# Editing an antibody Fv against a ribosome-associated protein

The target was a ribosome-associated protein from Geobacteraceae: MKIDTDYIKLDSFLKMVDVASSGGEAKVLIATGAVRVNGAEEKRRGRKLYPGDRVDAAGETFLVEGPSHGEADVP

The starting antibody Fv, numbered sequentially along each chain, was: VH: EVQLVESGGGLVQPGGSLRLSCAASGFISLLDPIHWVRQSPGKGLEWVARIFLLRGLTRYADSVKGRFTISADTSKNTAYLQMNSLRAEDTAIYYCSRQSEDIPPGFDYWGQGTLVTVSS VL: DIQMTQSPILLSASVGDRVTITCRASQDIEVALAWYQQRTNGSPRLLIYSASSLHSGVPSRFSGSRSGTDFTLTISSLQPEDIADYYCQQGVGHTITFGAGTKVEIK

In silico complex, binder last:
């Protein structure tokens, strides 16, 4: 999943990838321990995600991606 | 120990419908998604659908979207696959499987499968 | 969808041989890959998750590795009970895809 910013917060990311439909749902899901970042359980909804990070939630895996090397030169 | 048992397979004509059940022994966690995966001699293993019980979040393979519906009744420890508008290419052994949240992306429990044959 | 190209389709080896099976992903999947064994008339059995982690109860002769988008399942010393079909599976995004499978037999 590509992001246009330097980072994205975990709760915003879960909404972006359609795992949660609202910030409230994202907060509940994160608090239950069902979300992993880079293989480790994460309970902080404000966890910053950077390009190269991996998120596991709801049986789905998402890769946080920035622009590719060549694509990063075309803003 | 979790065991999964599929049932409801059989012979059906093209355009027909069939409902598969996946009964779990033991506790079904709301955090562990349930999947349907099918296997045929021509296509091997093919993922069909997933339900994440905590939110009732469902996902489908493009090949079955709009024709199949996955659901669950947690009070009965049972997941379902409603199959409508069946086609010959839907002929397969259908497995239900559970994905534990701490072993992604693996499916650690599989049933024995139930055969669905779609033929004139 | 992410395609998984698995090779070889058929592998014949002797008891005691080192056996390798490969899967190539059509795009980056990081470590989101699992390996399964399926014996004749059996259901799939999880061997490896997260590319290289050995699942509970799986013999230590099985191992998994990753180099970029290339993934390898290795059986260090093939045993008669390892006769089976083997599948890789990726889990990135909303969908799941499996490799076409590798049949392992004793020659």
């Amino acid at each position: 999943m590509k992001i246009d910013t330097d980072y994205i917060k975990l709760d915003s990311f879960l909404k972006m990838v359609d795992v949660a439909s609202s910030g409230g749902e994202a907060k509940v899901l994160i608090a239950t321990g069902a979300v992993r970042v880079n293989g480790a359980e994460e309970k902080r909804r404000g966890r910053k995600l950077y390009p190269g990070d991996r998120v596991d939630a709801a049986g789905e895996t998402f890769l946080v991606e920035g622009p590719s090397h060549g694509e990063a030169d075309v803003p | 120990e979790v065991q999964l048992v599929e049932s409801g397979g059989g012979l059906v004509q093209p355009g027909g419908s069939l409902r598969l059940s996946c009964a779990a022994s033991g506790f079904i966690s709301l955090l562990d998604p349930i999947h349907w995966v099918r296997q045929s001699p021509g296509k091997g293993l093919e993922w069909v659908a997933r339900i994440f019980l905590l939110r009732g979040l469902t996902r489908y393979a493009d090949s079955v979207k709009g024709r199949f519906t996955i659901s669950a009744d947690t009070s009965k420890n049972t997941a379902y696959l409603q199959m409508n508008s069946l086609r010959a290419e839907d002929t397969a052994i259908y497995y239900c499987s559970r994905q534990s949240e701490d072993i992604p992306p693996g499916f650690d429990y599989w049933g024995q499968g139930t055969l669905v044959t779609v033929s004139s | 969808d992410i395609q998984m190209t698995q090779s070889p389709i058929l592998l014949s080896a002797s008891v005691g041989d080192r056996v390798t099976i490969t899967c190539r992903a059509s795009q980056d999947i990081e470590v989101a890959l699992a390996w399964y064994q399926q014996r004749t008339n059996g259901s799939p059995r999880l061997l490896i998750y997260s590319a290289s982690s050995l699942h509970s109860g799986v013999p230590s002769r099985f191992s998994g590795s990753r180099s970029g988008t290339d993934f390898t399942l290795t059986i260090s010393s093939l045993q008669p009970e390892d006769i089976a079909d083997y599948y890789c599976q990726q889990g990135v995004g909303h969908t799941i895809t499996f490799g076409a499978g590798t049949k392992v037999e004793i020659k």

All structures and outcomes here were computed, reflecting predicted interface quality without any experimental support.

Trial 1. VL H94M ranked far worse than the parent sequence. In CDR-L3, the histidine had hydrogen-bonded to target E60 while resting against target F62, and with methionine the complex could not be modelled reliably. Methionine offers nonpolar surface but no comparable hydrogen bond, which suggests that the polar ring mattered.

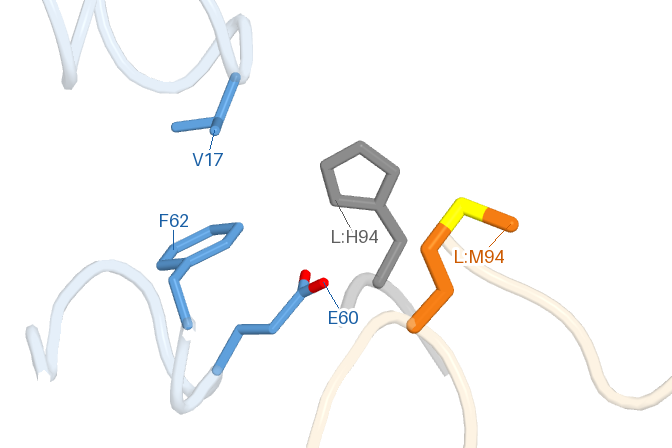
VL H94M is shown with the old side chain in gray, the new one in orange, and target V17, E60 and F62 in blue. Here and below, any dashes link polar atoms that lie close in one sampled model; some don't hold up in repeat predictions, and the text doesn't count them.

Trial 2. VH F52S sharply decreased predicted affinity. This CDR-H2 phenylalanine had lain against target L29 and A58, and the serine variant had no dependable binding mode. A small, polar side chain probably could not cover that hydrophobic patch.

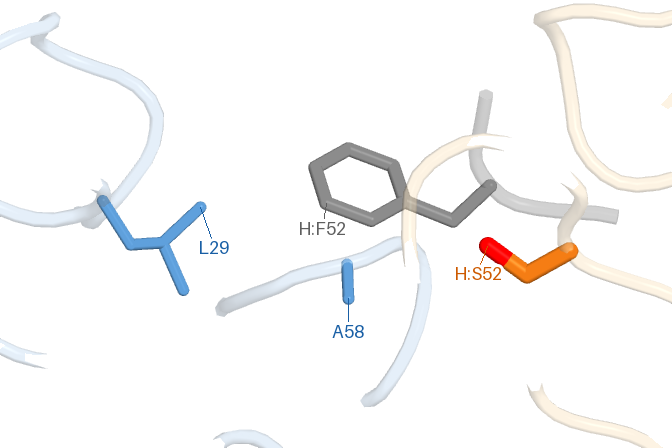
VH F52S is shown with target L29 and A58.

Trial 3. VL G91E was predicted to be severely damaging. The backbone of this CDR-L3 glycine had hydrogen-bonded to the backbone of target T61, in a strand. With glutamate the Fv's placement became uncertain, perhaps because a long, charged side chain could not fit where the chains came so close.

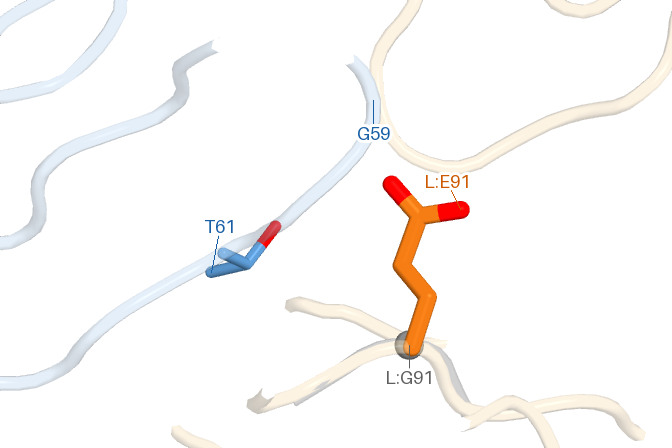
VL G91E is shown with target G59 and T61.

Trial 4. VH F107L + VL A32V outperformed the parent sequence in silico, and both edits were carried forward. VH position 107, in CDR-H3, had no consistent target contact with either residue. In CDR-L1, valine kept alanine's contact with target T61, while VL V92 gained one with target L63. The larger valine may have improved the fit along this strand, but neither edit was tested alone, so the gain belonged to the pair.

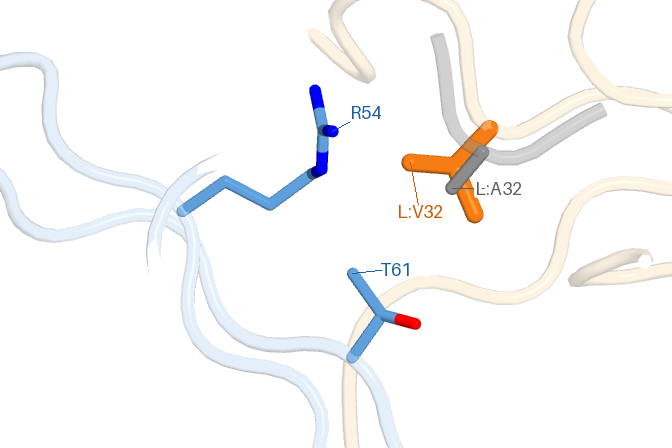
VL A32V is shown with target R54 and T61.

Trial 5. VH R59P + VL G93E ranked far worse than the new parent sequence. VH R59, in CDR-H2, had formed salt bridges with target D18 and E60 and a hydrogen bond to the D18 backbone. VL G93, in CDR-L3, had paired backbone to backbone with target T61. The variant yielded no trustworthy complex. Proline removed a positive charge and glutamate added a negative one near an acidic surface, and either could also have distorted the backbone, so the blame could not be divided.

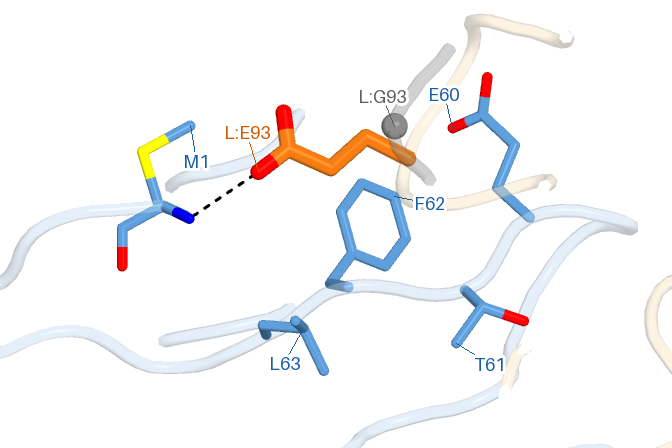
VL G93E is shown with target E60, T61, F62 and L63.

Trial 6. VH R55E underperformed by a wide margin in silico. The CDR-H2 arginine had lain along target helix residues E25 and L29, forming a salt bridge with E25 and a hydrogen bond to the backbone of target V19. The glutamate variant could not be placed with confidence, plausibly because its negative charge was repelled by E25.

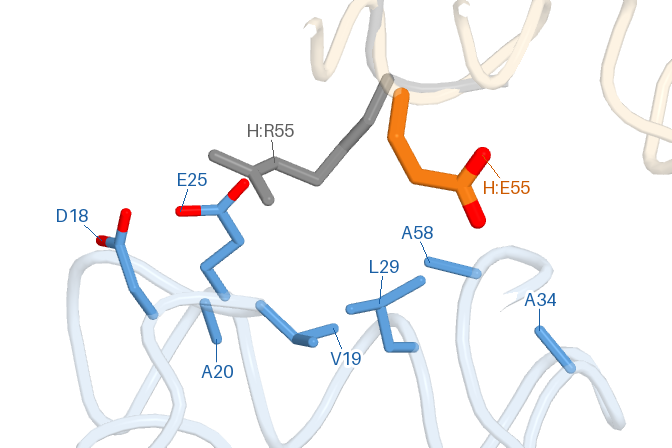
VH R55E is laid onto the parent sequence's pose, with target V19, E25 and L29 among the residues drawn.

Trial 7. With VH R55D, predicted affinity also decreased steeply. No reliable arrangement replaced the arginine's contacts with target V19, E25 and L29. Aspartate carries the same charge as glutamate on a shorter side chain, strengthening the inference that an acid was unwelcome beside E25.

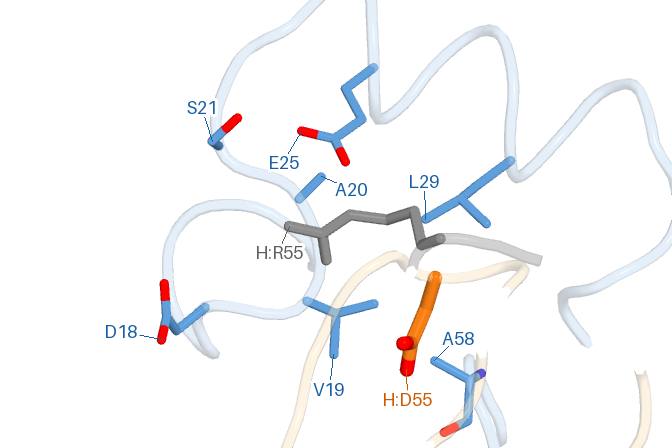
VH R55D is laid onto the parent sequence's pose, with target residues including D18, V19, E25 and L29.

Trial 8. VH I103R was predicted to be tolerated, ranking about level with the parent sequence, and was not kept. Neither residue at this CDR-H3 position engaged the target consistently, which probably explains why so large a chemical change made so little difference.

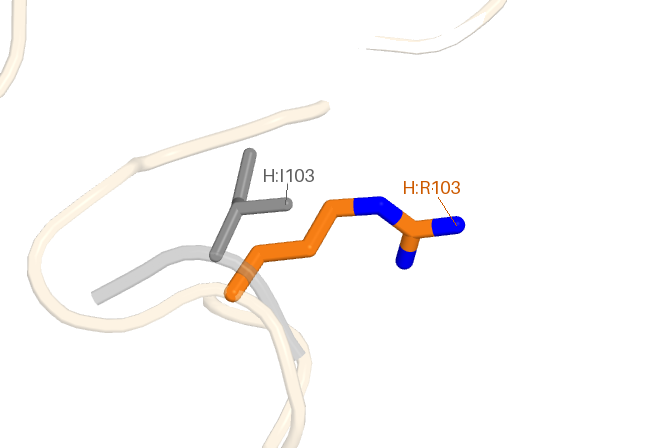
VH I103R is shown with no target residue close enough to draw.

Trial 9. VL G91A left the ranking essentially unchanged, and the parent sequence stayed as it was. By now the glycine only grazed target T61, and alanine did the same. There appeared to be room for a methyl group, pointing to size or charge as the earlier problem with glutamate.

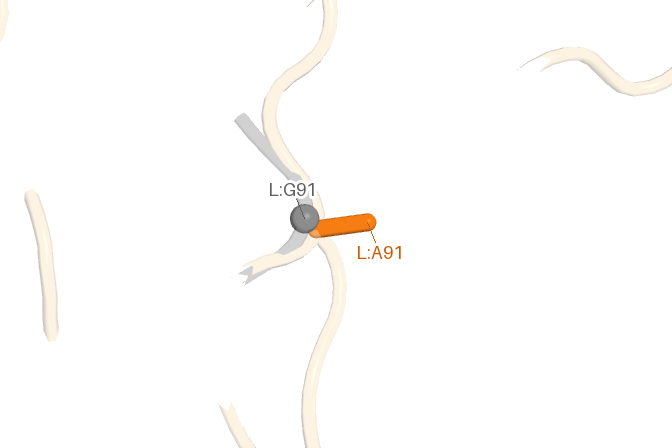
VL G91A is shown without target residues, as none lay near enough.

Trial 10. VH P33T was predicted to be advantageous and joined the parent sequence. The CDR-H1 proline had sat against target G59, whereas threonine only brushed target A58 and G59. These lighter contacts did not explain the gain, although replacing a rigid proline may have let the loop settle more comfortably.

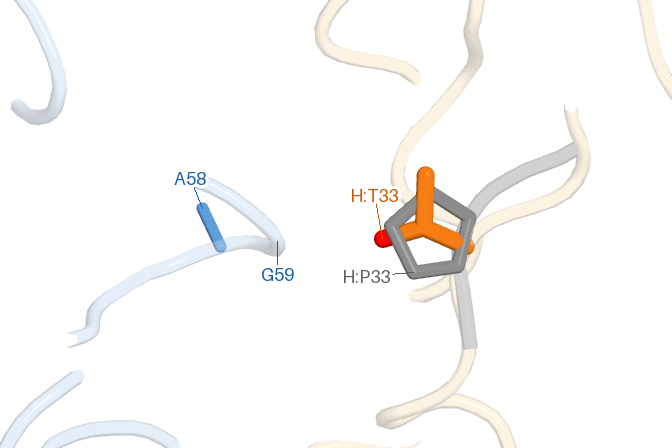
VH P33T is shown with target A58 and G59.

Trial 11. VH P104A ranked far worse than the updated parent sequence. The CDR-H3 proline had pressed against target D56, while alanine made only faint contact with target D56 and T61. The ring probably supplied both a close-fitting surface and a backbone constraint that held the loop in shape.

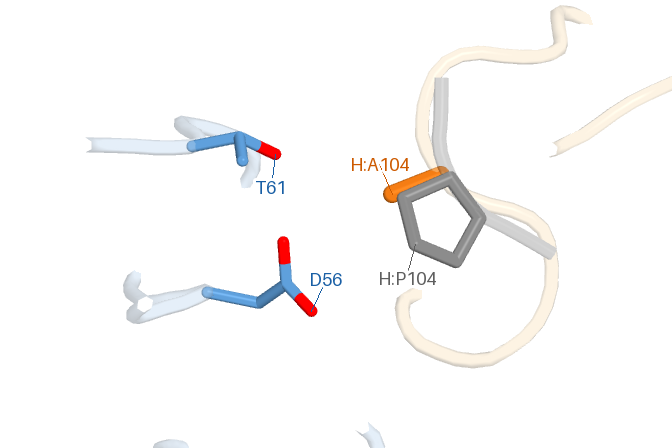
VH P104A is shown with target D56 and T61.

Trial 12. VH F52L + VH R55K brought a large decrease in predicted affinity. Leucine still reached target A58 but lost target L29. Lysine preserved the salt bridge with target E25 and the hydrogen bond to the target V19 backbone, yet no longer nestled against E25 or L29. Uncovering L29 was a plausible cause, though the separate effect of each edit was unknown.

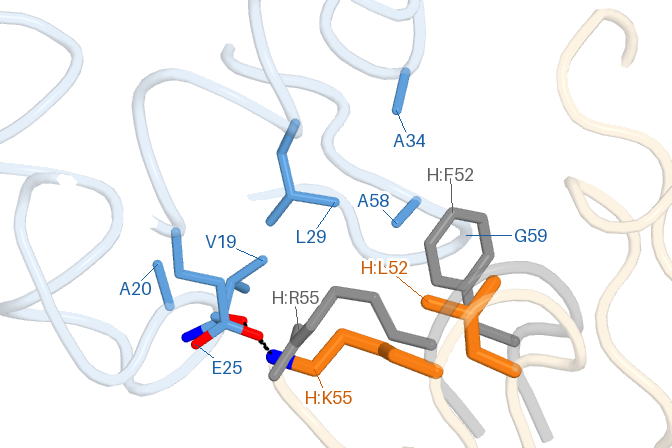
VH F52L + VH R55K is shown with target V19, E25, L29 and A58.

Trial 13. VL V32N underperformed the parent sequence in silico. Asparagine stayed against target T61 and added a hydrogen bond to it, but the contact between VL V92 and target L63 disappeared. A polar group must shed water to enter an interface, and the new bond may not have repaid that cost along with the lost packing.

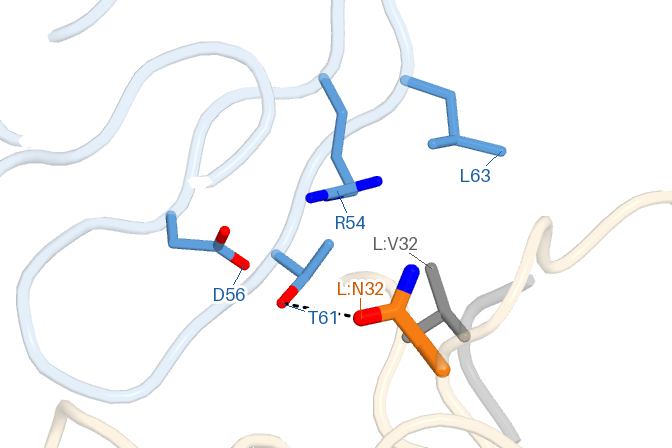
VL V32N is shown with target R54, D56, T61 and L63.

Trial 14. VH R55M increased predicted affinity and was carried forward. Methionine gave up the salt bridge with target E25 and the hydrogen bond to target V19, but remained snug against target E25 and L29. Nearby, VH L57 gained a contact with V19. Together with the acidic and lysine variants, this suggested that covering the helix with a long, nonacidic side chain mattered more than positive charge.

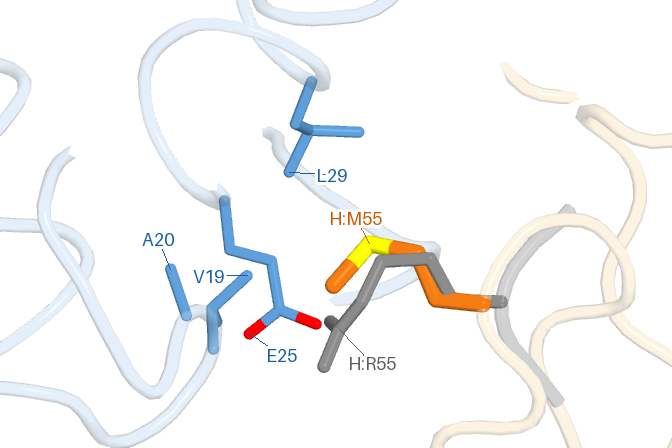
VH R55M is shown with target V19, A20, E25 and L29.

Trial 15. VH F52M ranked worse than the parent sequence and was dropped. Like leucine, methionine kept the contact with target A58 and lost the one with target L29. VH R50 also lost its hydrogen bond to the backbone of target G59. Hydrophobicity alone seemed insufficient, since only the aromatic ring had spanned L29 and A58.

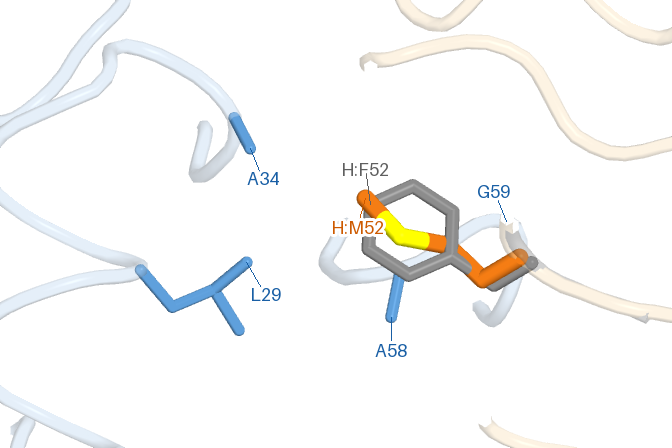
VH F52M is shown with target L29, A34, A58 and G59.

The best design carried VH P33T + VH R55M + VH F107L + VL A32V. It ranked far better than the start, and its interface was predicted with confidence.

Its sequence was: VH: EVQLVESGGGLVQPGGSLRLSCAASGFISLLDTIHWVRQSPGKGLEWVARIFLLMGLTRYADSVKGRFTISADTSKNTAYLQMNSLRAEDTAIYYCSRQSEDIPPGLDYWGQGTLVTVSS VL: DIQMTQSPILLSASVGDRVTITCRASQDIEVVLAWYQQRTNGSPRLLIYSASSLHSGVPSRFSGSRSGTDFTLTISSLQPEDIADYYCQQGVGHTITFGAGTKVEIK

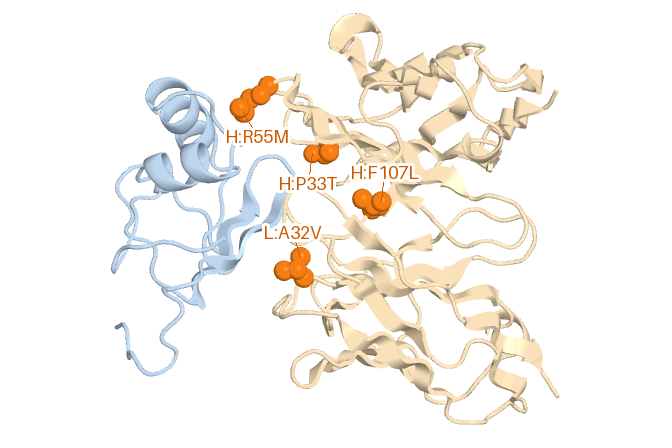
The final complex is shown with the target in pale blue, the binder in pale orange, and side chains that differ from the start as orange spheres.

Against this target, the predictions favored nonpolar cover for its L29, A58 and V19, supplied by an aromatic ring at VH 52, methionine at VH 55 and leucine at VH 57. They also favored a close fit along the target strand from E60 to L63. That meant glycine or alanine at VL 91, backbone pairing at VL G93 and a hydrogen-bonding ring at VL H94. Valine suited VL 32 better than asparagine, although its gain over alanine came together with VH F107L. Proline was preferred at VH 104, against target D56, and threonine at VH 33.

Complementary charges completed the modelled interface: VH R50 and R59 met target E60, VH R59 also met target D18, VH E101 met target R36, and VL E30 met target R54. None of these was edited alone, so their individual worth remained uncertain.

The predictions argued against acids at VH 55 or VL 91, against replacing the rings of VH F52, VH P104 or VL H94, and against trading close nonpolar packing for a polar contact.